# Editing a minibinder against a Cache domain protein

The target was a Cache domain-containing protein from Sphaerotilaceae. The site combined strand residues, loops and a small piece of helix, and a 64-residue minibinder faced it with its second and third helices.

Target sequence: MIQRRLCLALAFTALGALSGQAWSSERGSKDEAKALCDAAAAHVKKVGIDQAAKDFAADRSKWMTKDLFPFVQELSGVMRFHINDKMIGKNFLEVKDASGKEFSKEMVNVARSGKSGWVDYEWAHPVTKKVEDKSAFIQRVAGADLLVGVGFYR

Starting binder: MIRKIIKLLKEKDFEDLTFESYLDVFESPNLDENDPRIIRIVMIILKDYMPEYFEKNGFEKYLQ

Backbone model:
């Protein structure tokens, strides 16, 4: 008895429905954003912006945890590092959030004050693709005309 | 209305970093055209880039 059909179209239809959860973004806290900003600023100071940008891009598990990521901007407004590499080299001073706020100007003011601080604005969430409330911790890289920011979504 | 305006803005050959910064939102399959934040940012960009079109269509009410 030869059952040619034994090879058999046991089509391995794994039902993907078992783990069909939508993407969930784990959200970074305010304290985590500040800690990452402190670490990123120290790294830029230690190795310089060119090497730091390479390191940030190469080790996402260290530098881009949850929905947290650093950005590095010149005090002139020119972006030197961003998770969206199309933004690098662009001047952010006149970029507006959904309230019309030119939030990068406020970031530059914080950096020039010689202090660190929080800047509130509205921005796109990298996972949900929605405009959400964001607060970024901003500090200047000591001895340089660079600011580093890391935001968390409130 | 908002998807039409986004399409119109994409068809123009302009450089606007605010528009480019929100492009991932505008192109998302999850775009909520009734979200007031989406409406406001689209209208801010439209007013800056196409002020005559903005004014003629009475869109000022969306920036109130």
């Amino acid at each position: 008895m030869i059952q040619r059909r034994l090879c058999l179209a046991l089509a391995f239809t794994a039902l993907g429905a078992l783990s069909g959860q939508a993407w969930s973004s784990e959200r970074g806290s305010k304290d985590e954003a500040k800690a990452l900003c402190d670490a990123a600023a120290a790294h830029v100071k230690k190795v310089g912006i060119d090497q730091a940008a390479k390191d940030f891009a190469a080790d996402r598990s260290k530098w881009m945890t949850k929905d947290l990521f650093p950005f590095v901007q010149e005090l002139s407004g020119v972006m030197r590092f961003h998770i969206n590499d199309k933004m690098i080299g662009k001047n952010f001073l006149e970029v507006k959030d959904a309230s019309g706020k030119e939030f990068s100007k406020e970031m530059v003011n914080v950096a020039r004050s010689g202090k660190s601080g929080w800047v509130d604005y509205e921005w796109a969430h990298p996972v949900t693709k929605k405009v959400e409330d964001k607060s970024a911790f901003i500090q200047r890289v000591a001895g340089a005309d660079l600011l580093v920011g890391v935001g968390f979504y409130r | 209305m908002i998807r039409k305006i986004i399409k119109l803005l994409k068809e123009k050959d302009f450089e606007d970093l605010t528009f480019e910064s929100y492009l991932d939102v505008f192109e998302s399959p999850n775009l909520d055209e009734n979200d007031p934040r989406i409406i406001r940012i689209v209208m801010i960009i439209l007013k800056d880039y196409m002020p005559e079109y903005f004014e003629k269509n009475g869109f000022e009410k969306y920036l109130q």

All structures were computed rather than measured, and each effect came from comparing predicted interfaces. Each design was built on the baseline, the best binder up to that point. Below, residues numbered up to 64 belong to the binder, and higher numbers to the target.

## 1. p.Tyr22Phe + p.Ile41Leu

Tyr22, on helix 2, lay against the target's Trp123 and Val131, while Ile41, on helix 3, touched Ala98. The edits were predicted to leave the binder better able to bind, and became part of the baseline.

Phe22 kept those partners and added Asp97, Ala98 and Ala124. Leu41 stayed on Ala98, and Arg37 gained a salt bridge to Glu122. Losing the hydroxyl may have suited the ring to this largely nonpolar patch, though either edit could have been responsible.

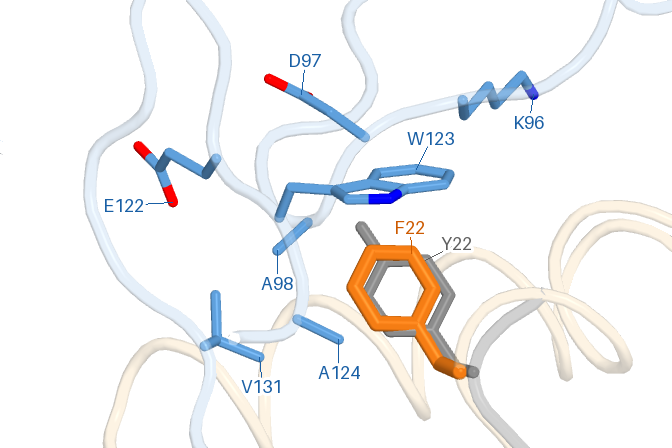
The p.Tyr22Phe edit near Trp123, Ala124 and Val131, with the old side chain gray, the new one orange and target residues blue. These views use one predicted model apiece and draw its polar contacts as dashes; the text follows the consensus of the predictions, so the two can differ.

## 2. p.Glu15Asn + p.Arg37Lys + p.Ile38Val

Glu15, in a loop, had no lasting target contact. On helix 3, Arg37 formed salt bridges with Glu122 and Asp133, and Ile38 grazed Val131. This design was expected to bind more avidly and became the baseline.

The new residues behaved like the old, while Val25 gained Val131 and Phe22 lost Ala98. These small shifts did not explain the gain.

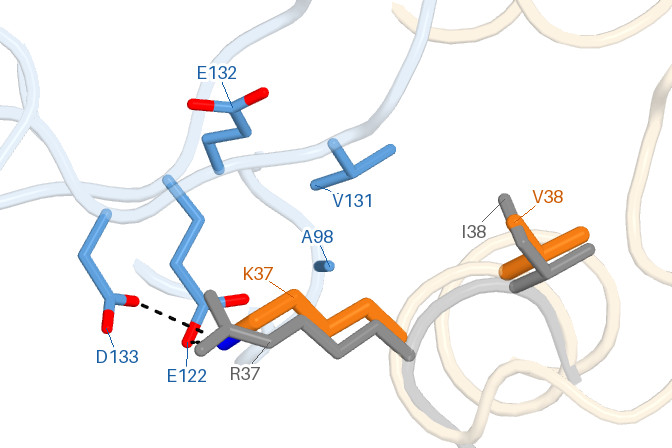
The p.Arg37Lys and p.Ile38Val edits beside Glu122, Val131 and Asp133.

## 3. p.Ser21Lys + p.Phe22Tyr + p.Leu41Thr

Ser21 and Phe22 both rested on Trp123, and Leu41 on Ala98. Together, the edits sharply reduced predicted affinity and were dropped.

No reliable bound arrangement emerged. Tyr22 had been accommodated in the starting binder, so suspicion fell more on the long, charged Lys21 or the smaller, polar Thr41.

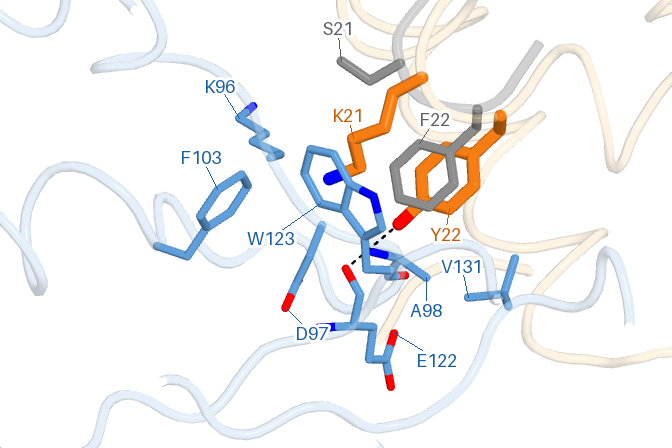
The p.Ser21Lys and p.Phe22Tyr edits near Ala98, Trp123 and Val131.

## 4. p.Leu17Thr + p.Tyr49Asn

Leu17, on helix 2, sat against Met87, Lys90, Phe92 and Val95. Tyr49, on helix 3, had no persistent target partner. The pair was modelled as improving binding and was carried forward.

Thr17 kept all but Met87, and Asn49 stayed clear of the target. Asn15 now hydrogen-bonded to Lys90, Lys37 reached Ala98 and Ile44 met Lys96, although Phe22 lost Asp97 and Val25 lost Lys129. A smaller residue at 17 may have let the binder settle differently, but its effect was not isolated.

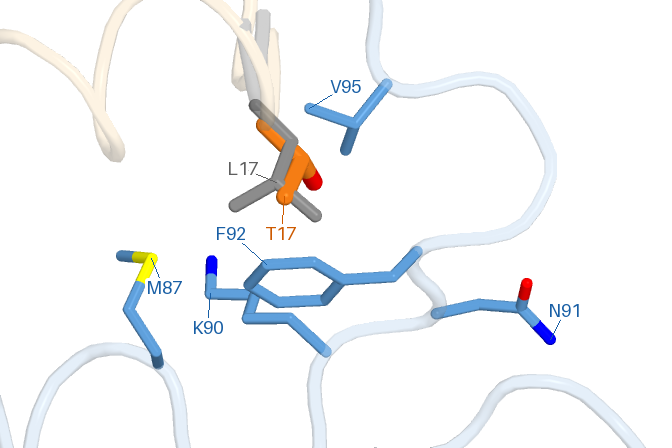
The p.Leu17Thr edit among Met87, Lys90, Phe92 and Val95.

## 5. p.Asn15Pro + p.Thr18Ile + p.Val25Arg

Asn15 hydrogen-bonded to Lys90 and Thr18 to the Lys96 backbone, while Val25 covered Ala124 and Val131. The design was predicted to bind far less avidly, so the baseline stood.

Its placement on the target was uncertain. Proline and isoleucine lack hydrogen-bonding side chains, and arginine brought bulk and charge to a nonpolar spot near Lys129 and Lys130. Any of these could have mattered.

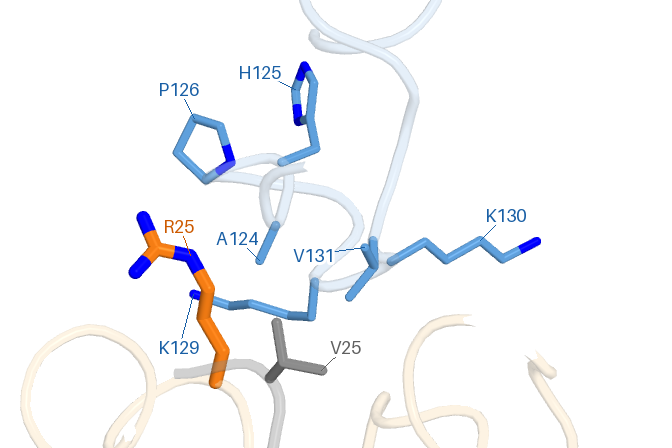
The p.Val25Arg edit near Ala124, Lys129, Lys130 and Val131.

## 6. p.Thr17Tyr + p.Thr18Trp

Thr17 touched Lys90, Phe92 and Val95, and Thr18 bonded to the Lys96 backbone. With the two aromatics, computed affinity fell steeply, and neither was kept.

Tyr17 added a hydrogen bond to the Asn91 backbone, and Trp18 lay on Val95 and Lys96, retaining a backbone bond. However, Asn15 and Glu20 both lost Lys90, and Lys37 lost Ala98. The large rings probably displaced their neighbours' interactions.

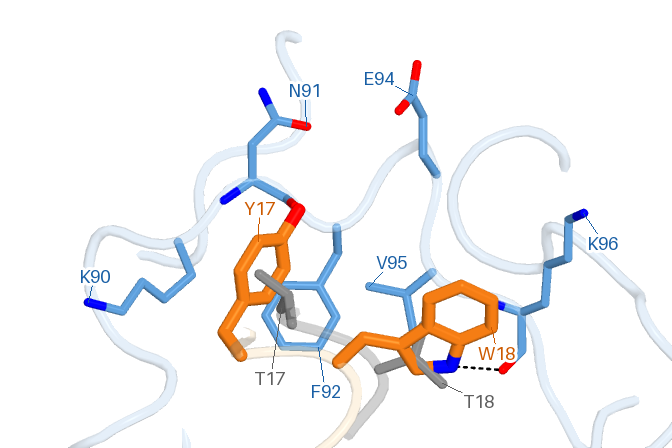
The p.Thr17Tyr and p.Thr18Trp edits beside Lys90, Asn91, Val95 and Lys96.

## 7. p.Glu20Ala + p.Ser21Leu + p.Asp48Asn

Glu20 and Asp48 formed salt bridges with Lys90 and Lys96 respectively, and Ser21 touched Trp123. The edits were predicted to leave the binder much less able to bind and were discarded.

Leu21 spread across Met87, Phe92 and Trp123, but Ala20 only brushed Asn84 and Met87, Asn48 had no steady partner, and Thr18 lost its backbone bond. Extra nonpolar contact apparently could not replace these polar links.

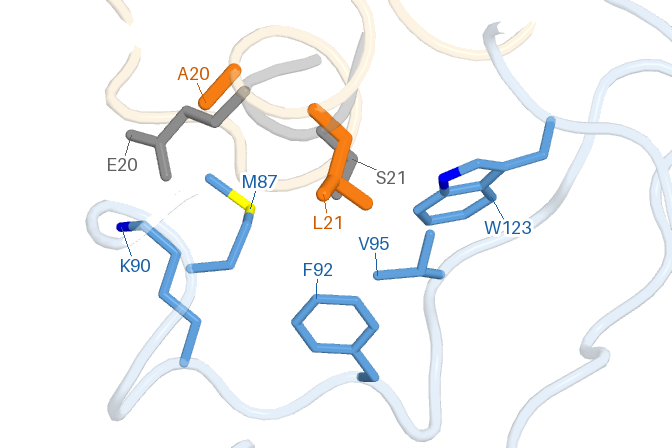
The p.Glu20Ala and p.Ser21Leu edits near Met87, Lys90, Phe92 and Trp123.

## 8. p.Phe22Ile + p.Lys37Arg + p.Ile44Tyr

Phe22 covered Trp123, Ala124 and Val131, Lys37 paired with Glu122 and Asp133, and Ile44, on helix 3, touched Lys96 and Ala98. This design was expected to bind less avidly and was set aside.

Arg37 preserved the salt bridges. Ile22 and Val25 both lost Val131, Tyr44 traded Ala98 for Ser99 and Gly100, Ser21 left Trp123, and Thr18 lost its backbone bond. Poorer coverage of the nonpolar patch was a plausible cause.

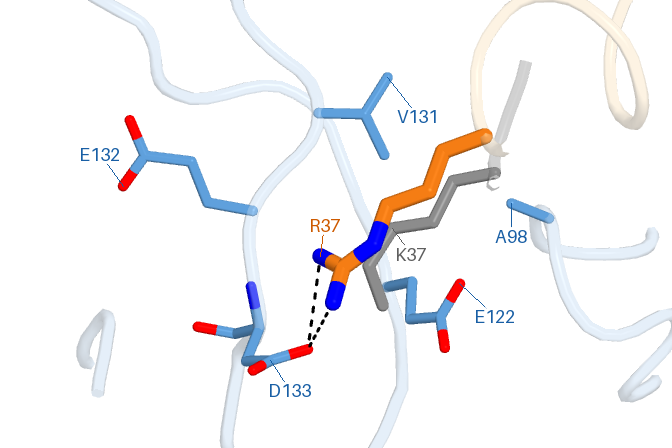
The p.Lys37Arg edit beside Glu122, Val131 and Asp133.

## 9. p.Phe22Lys + p.Arg40Ala

Phe22 lay on the Trp123 patch, and Arg40, on helix 3, hydrogen-bonded to the Ala98 backbone. Predicted affinity was severely compromised, leaving the baseline unchanged.

The model could not place this binder with confidence. Putting a charge on the nonpolar patch while removing a hydrogen-bond donor may have undermined both helices' footing.

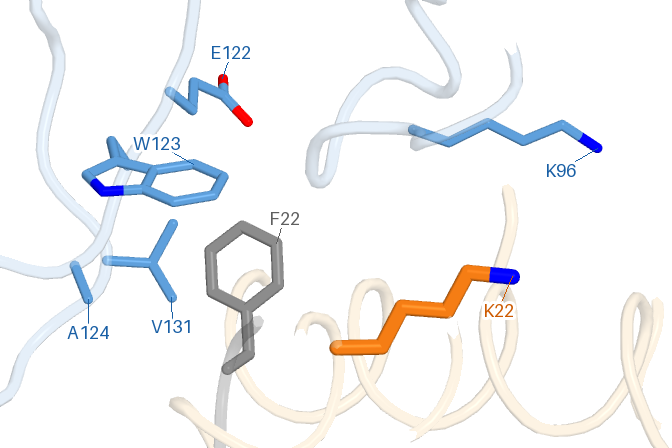
The p.Phe22Lys edit, laid onto the earlier design's pose, near Trp123, Ala124 and Val131.

## 10. p.Thr17Asp + p.Thr18Ser + p.Glu20Pro

Thr17 touched Lys90, Phe92 and Val95, Thr18 bonded to Lys96, and Glu20 paired with Lys90. The edits were modelled as greatly weakening binding and were not retained.

Again, no dependable complex appeared. Proline may have distorted helix 2 besides removing the salt bridge, and aspartate probably suited Phe92 and Val95 poorly.

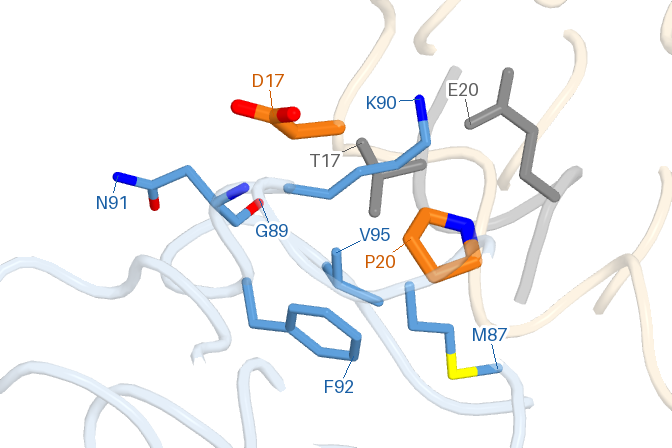
The p.Thr17Asp and p.Glu20Pro edits near Lys90, Phe92 and Val95.

## 11. p.Lys37His + p.Arg40Tyr

Lys37 bridged Glu122 and Asp133, while Arg40 bonded to the Ala98 backbone. The design was predicted to bind less avidly and was dropped.

His37 touched only Val131, and Tyr40 rested on Ser99. Phe22 gained Asp97 and Ala98, but Ile44 lost Ala98. Neither new ring replaced the polar bonds, which likely explained the decline.

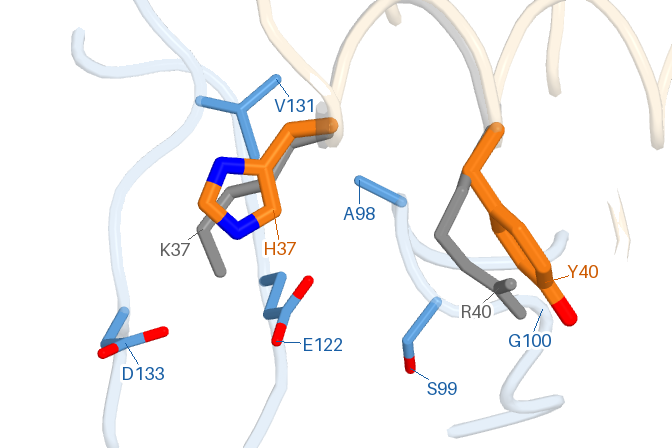
The p.Lys37His and p.Arg40Tyr edits near Ala98, Ser99, Glu122 and Asp133.

## 12. p.Glu20Gln + p.Lys37Tyr

Glu20 formed a salt bridge with Lys90, as Lys37 did with Glu122 and Asp133. Computed affinity was roughly conserved, and the baseline stayed.

Gln20 hydrogen-bonded to Lys90, though Asn15 no longer did. Tyr37 lay along Ala98, Glu122, Val131 and Glu132 and hydrogen-bonded to Asp133. Neutral bonds and broader packing apparently stood in for charge, although one edit might have offset the other.

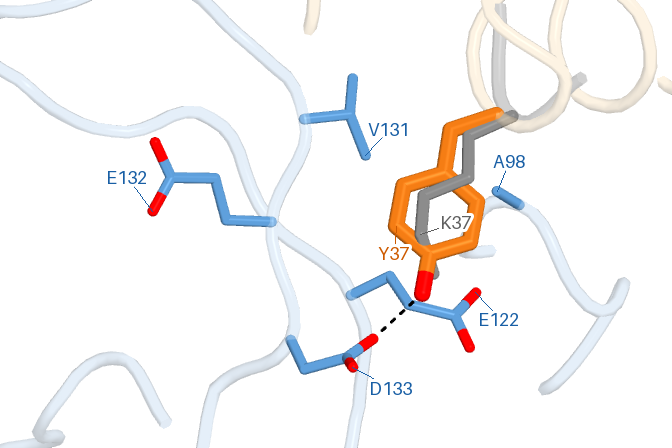
The p.Lys37Tyr edit beside Ala98, Glu122, Val131 and Asp133.

## 13. p.Ser21Tyr + p.Leu41Gln

Ser21 touched Trp123, and Leu41 touched Ala98. The edits were expected to leave the binder less able to bind, and neither was adopted.

Tyr21 hydrogen-bonded to His82 and Trp123, and Gln41 to the Lys96 and Ala98 backbones. Meanwhile, Thr18 lost its backbone bond, Phe22 lost Val131 and Val25 lost Ala124. The new bonds seemed to come at the expense of helix 2's fit.

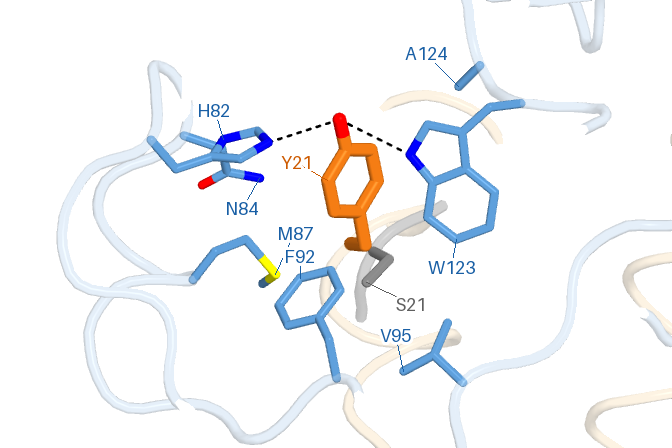
The p.Ser21Tyr edit among His82, Met87, Phe92 and Trp123.

## 14. p.Ser21Asp + p.Asp24Trp + p.Leu41Ala

Ser21 met Trp123, Asp24 on helix 2 skimmed Lys129, and Leu41 rested on Ala98. This design was predicted to bind less avidly and was passed over.

Asp21 hydrogen-bonded to Trp123, Trp24 reached Ile83, Asn84, Trp123 and Pro126, and Ala41 kept Ala98. Yet Phe22 lost Trp123, Thr17 lost Phe92 and Asn15 lost Lys90, suggesting that helix 2 had shifted unfavorably.

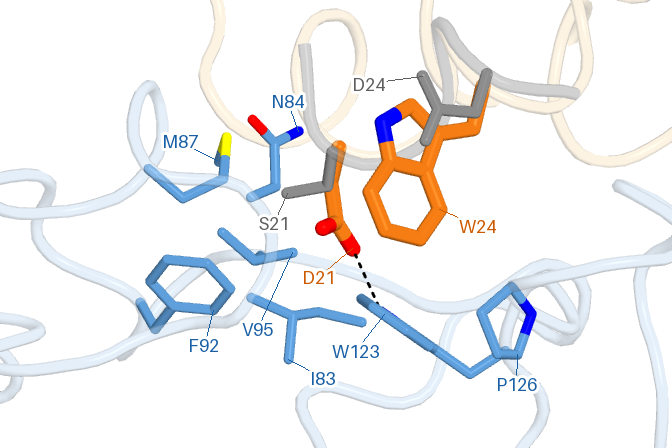
The p.Ser21Asp and p.Asp24Trp edits near Ile83, Asn84, Trp123 and Pro126.

## 15. p.Lys37Tyr + p.Arg40Lys + p.Leu41Phe

All three original residues contacted Ala98, Arg40 through a backbone hydrogen bond, and Lys37 also paired with Glu122 and Asp133. Modelled affinity dropped sharply, so the edits were rejected.

Tyr37 hydrogen-bonded to Glu122 and Phe41 touched Asp97 and Ala98, but Lys40 found no stable partner, and Ile44 lost Lys96 and Ala98. Since design 12 had tolerated Tyr37, the lost Arg40 bond or the bulk of Phe41 seemed likelier causes.

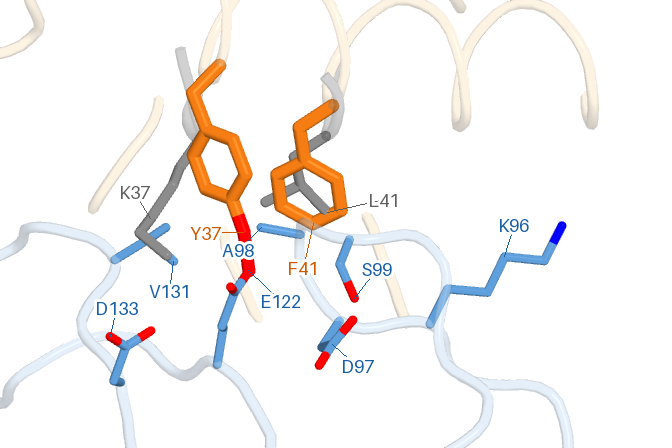
The p.Lys37Tyr and p.Leu41Phe edits near Asp97, Ala98 and Glu122.

## 16. p.Glu20Tyr + p.Val25Ile

Glu20 paired with Lys90, and Val25 covered Ala124 and Val131. The edits were predicted to weaken binding and were not kept.

Ile25 added Lys129 and Lys130, whereas Tyr20 merely brushed Asn84 and Met87. Losing the polar link to Lys90, which glutamine had preserved, was the more evident cost.

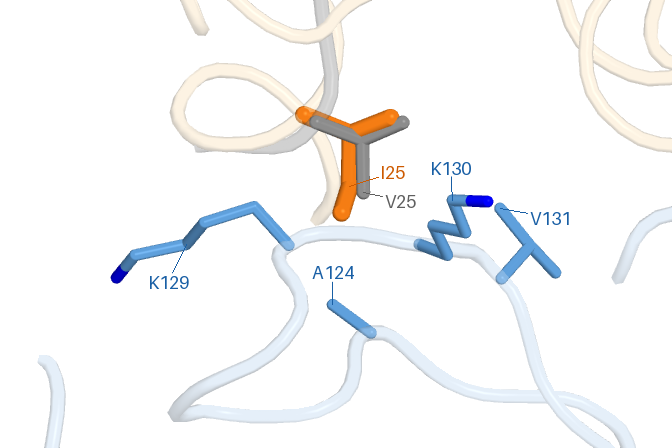
The p.Val25Ile edit beside Ala124, Lys129, Lys130 and Val131.

## What the target wanted

Design 4 was the best overall, with a confidently modelled interface and far better predicted binding than the start. It carried p.Glu15Asn + p.Leu17Thr + p.Tyr22Phe + p.Arg37Lys + p.Ile38Val + p.Ile41Leu + p.Tyr49Asn.

Final binder: MIRKIIKLLKEKDFNDTTFESFLDVFESPNLDENDPKVIRLVMIILKDNMPEYFEKNGFEKYLQ

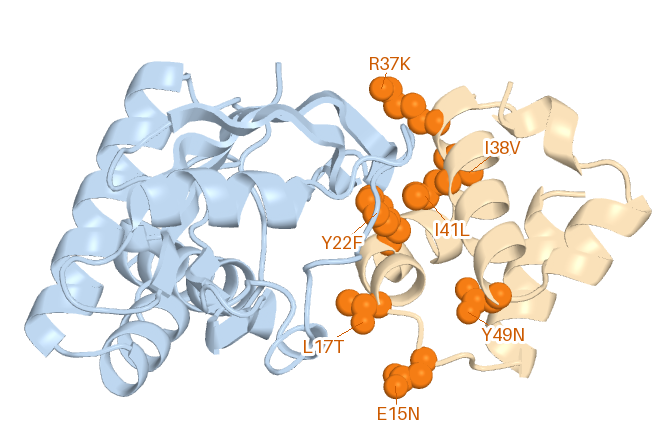
The final complex, with the target pale blue, the binder pale orange and side chains that differ from the start as orange spheres.

Because edits always came in groups, preferences at single positions remained inferences. On helix 2, the predictions favored nonpolar Phe22 and Val25 over the target's Trp123, Ala124 and Val131 patch, with small residues at 17, 18 and 21. They also favored polar partners for the target's lysines: Asn15 and Glu20 (or possibly glutamine) for Lys90, and Thr18 and Asp48 for Lys96.

On helix 3, they favored Arg40 bonding to the Ala98 backbone, with aliphatic Leu41 and Ile44 beside it. Position 37 suited a long side chain able to bond with Glu122 or Asp133, such as lysine, arginine or, in one setting, tyrosine.

The predictions argued against charges at 22 or 25, proline within helix 2, and bulky residues at 17, 18 or 21 that gained contacts while costing their neighbours theirs.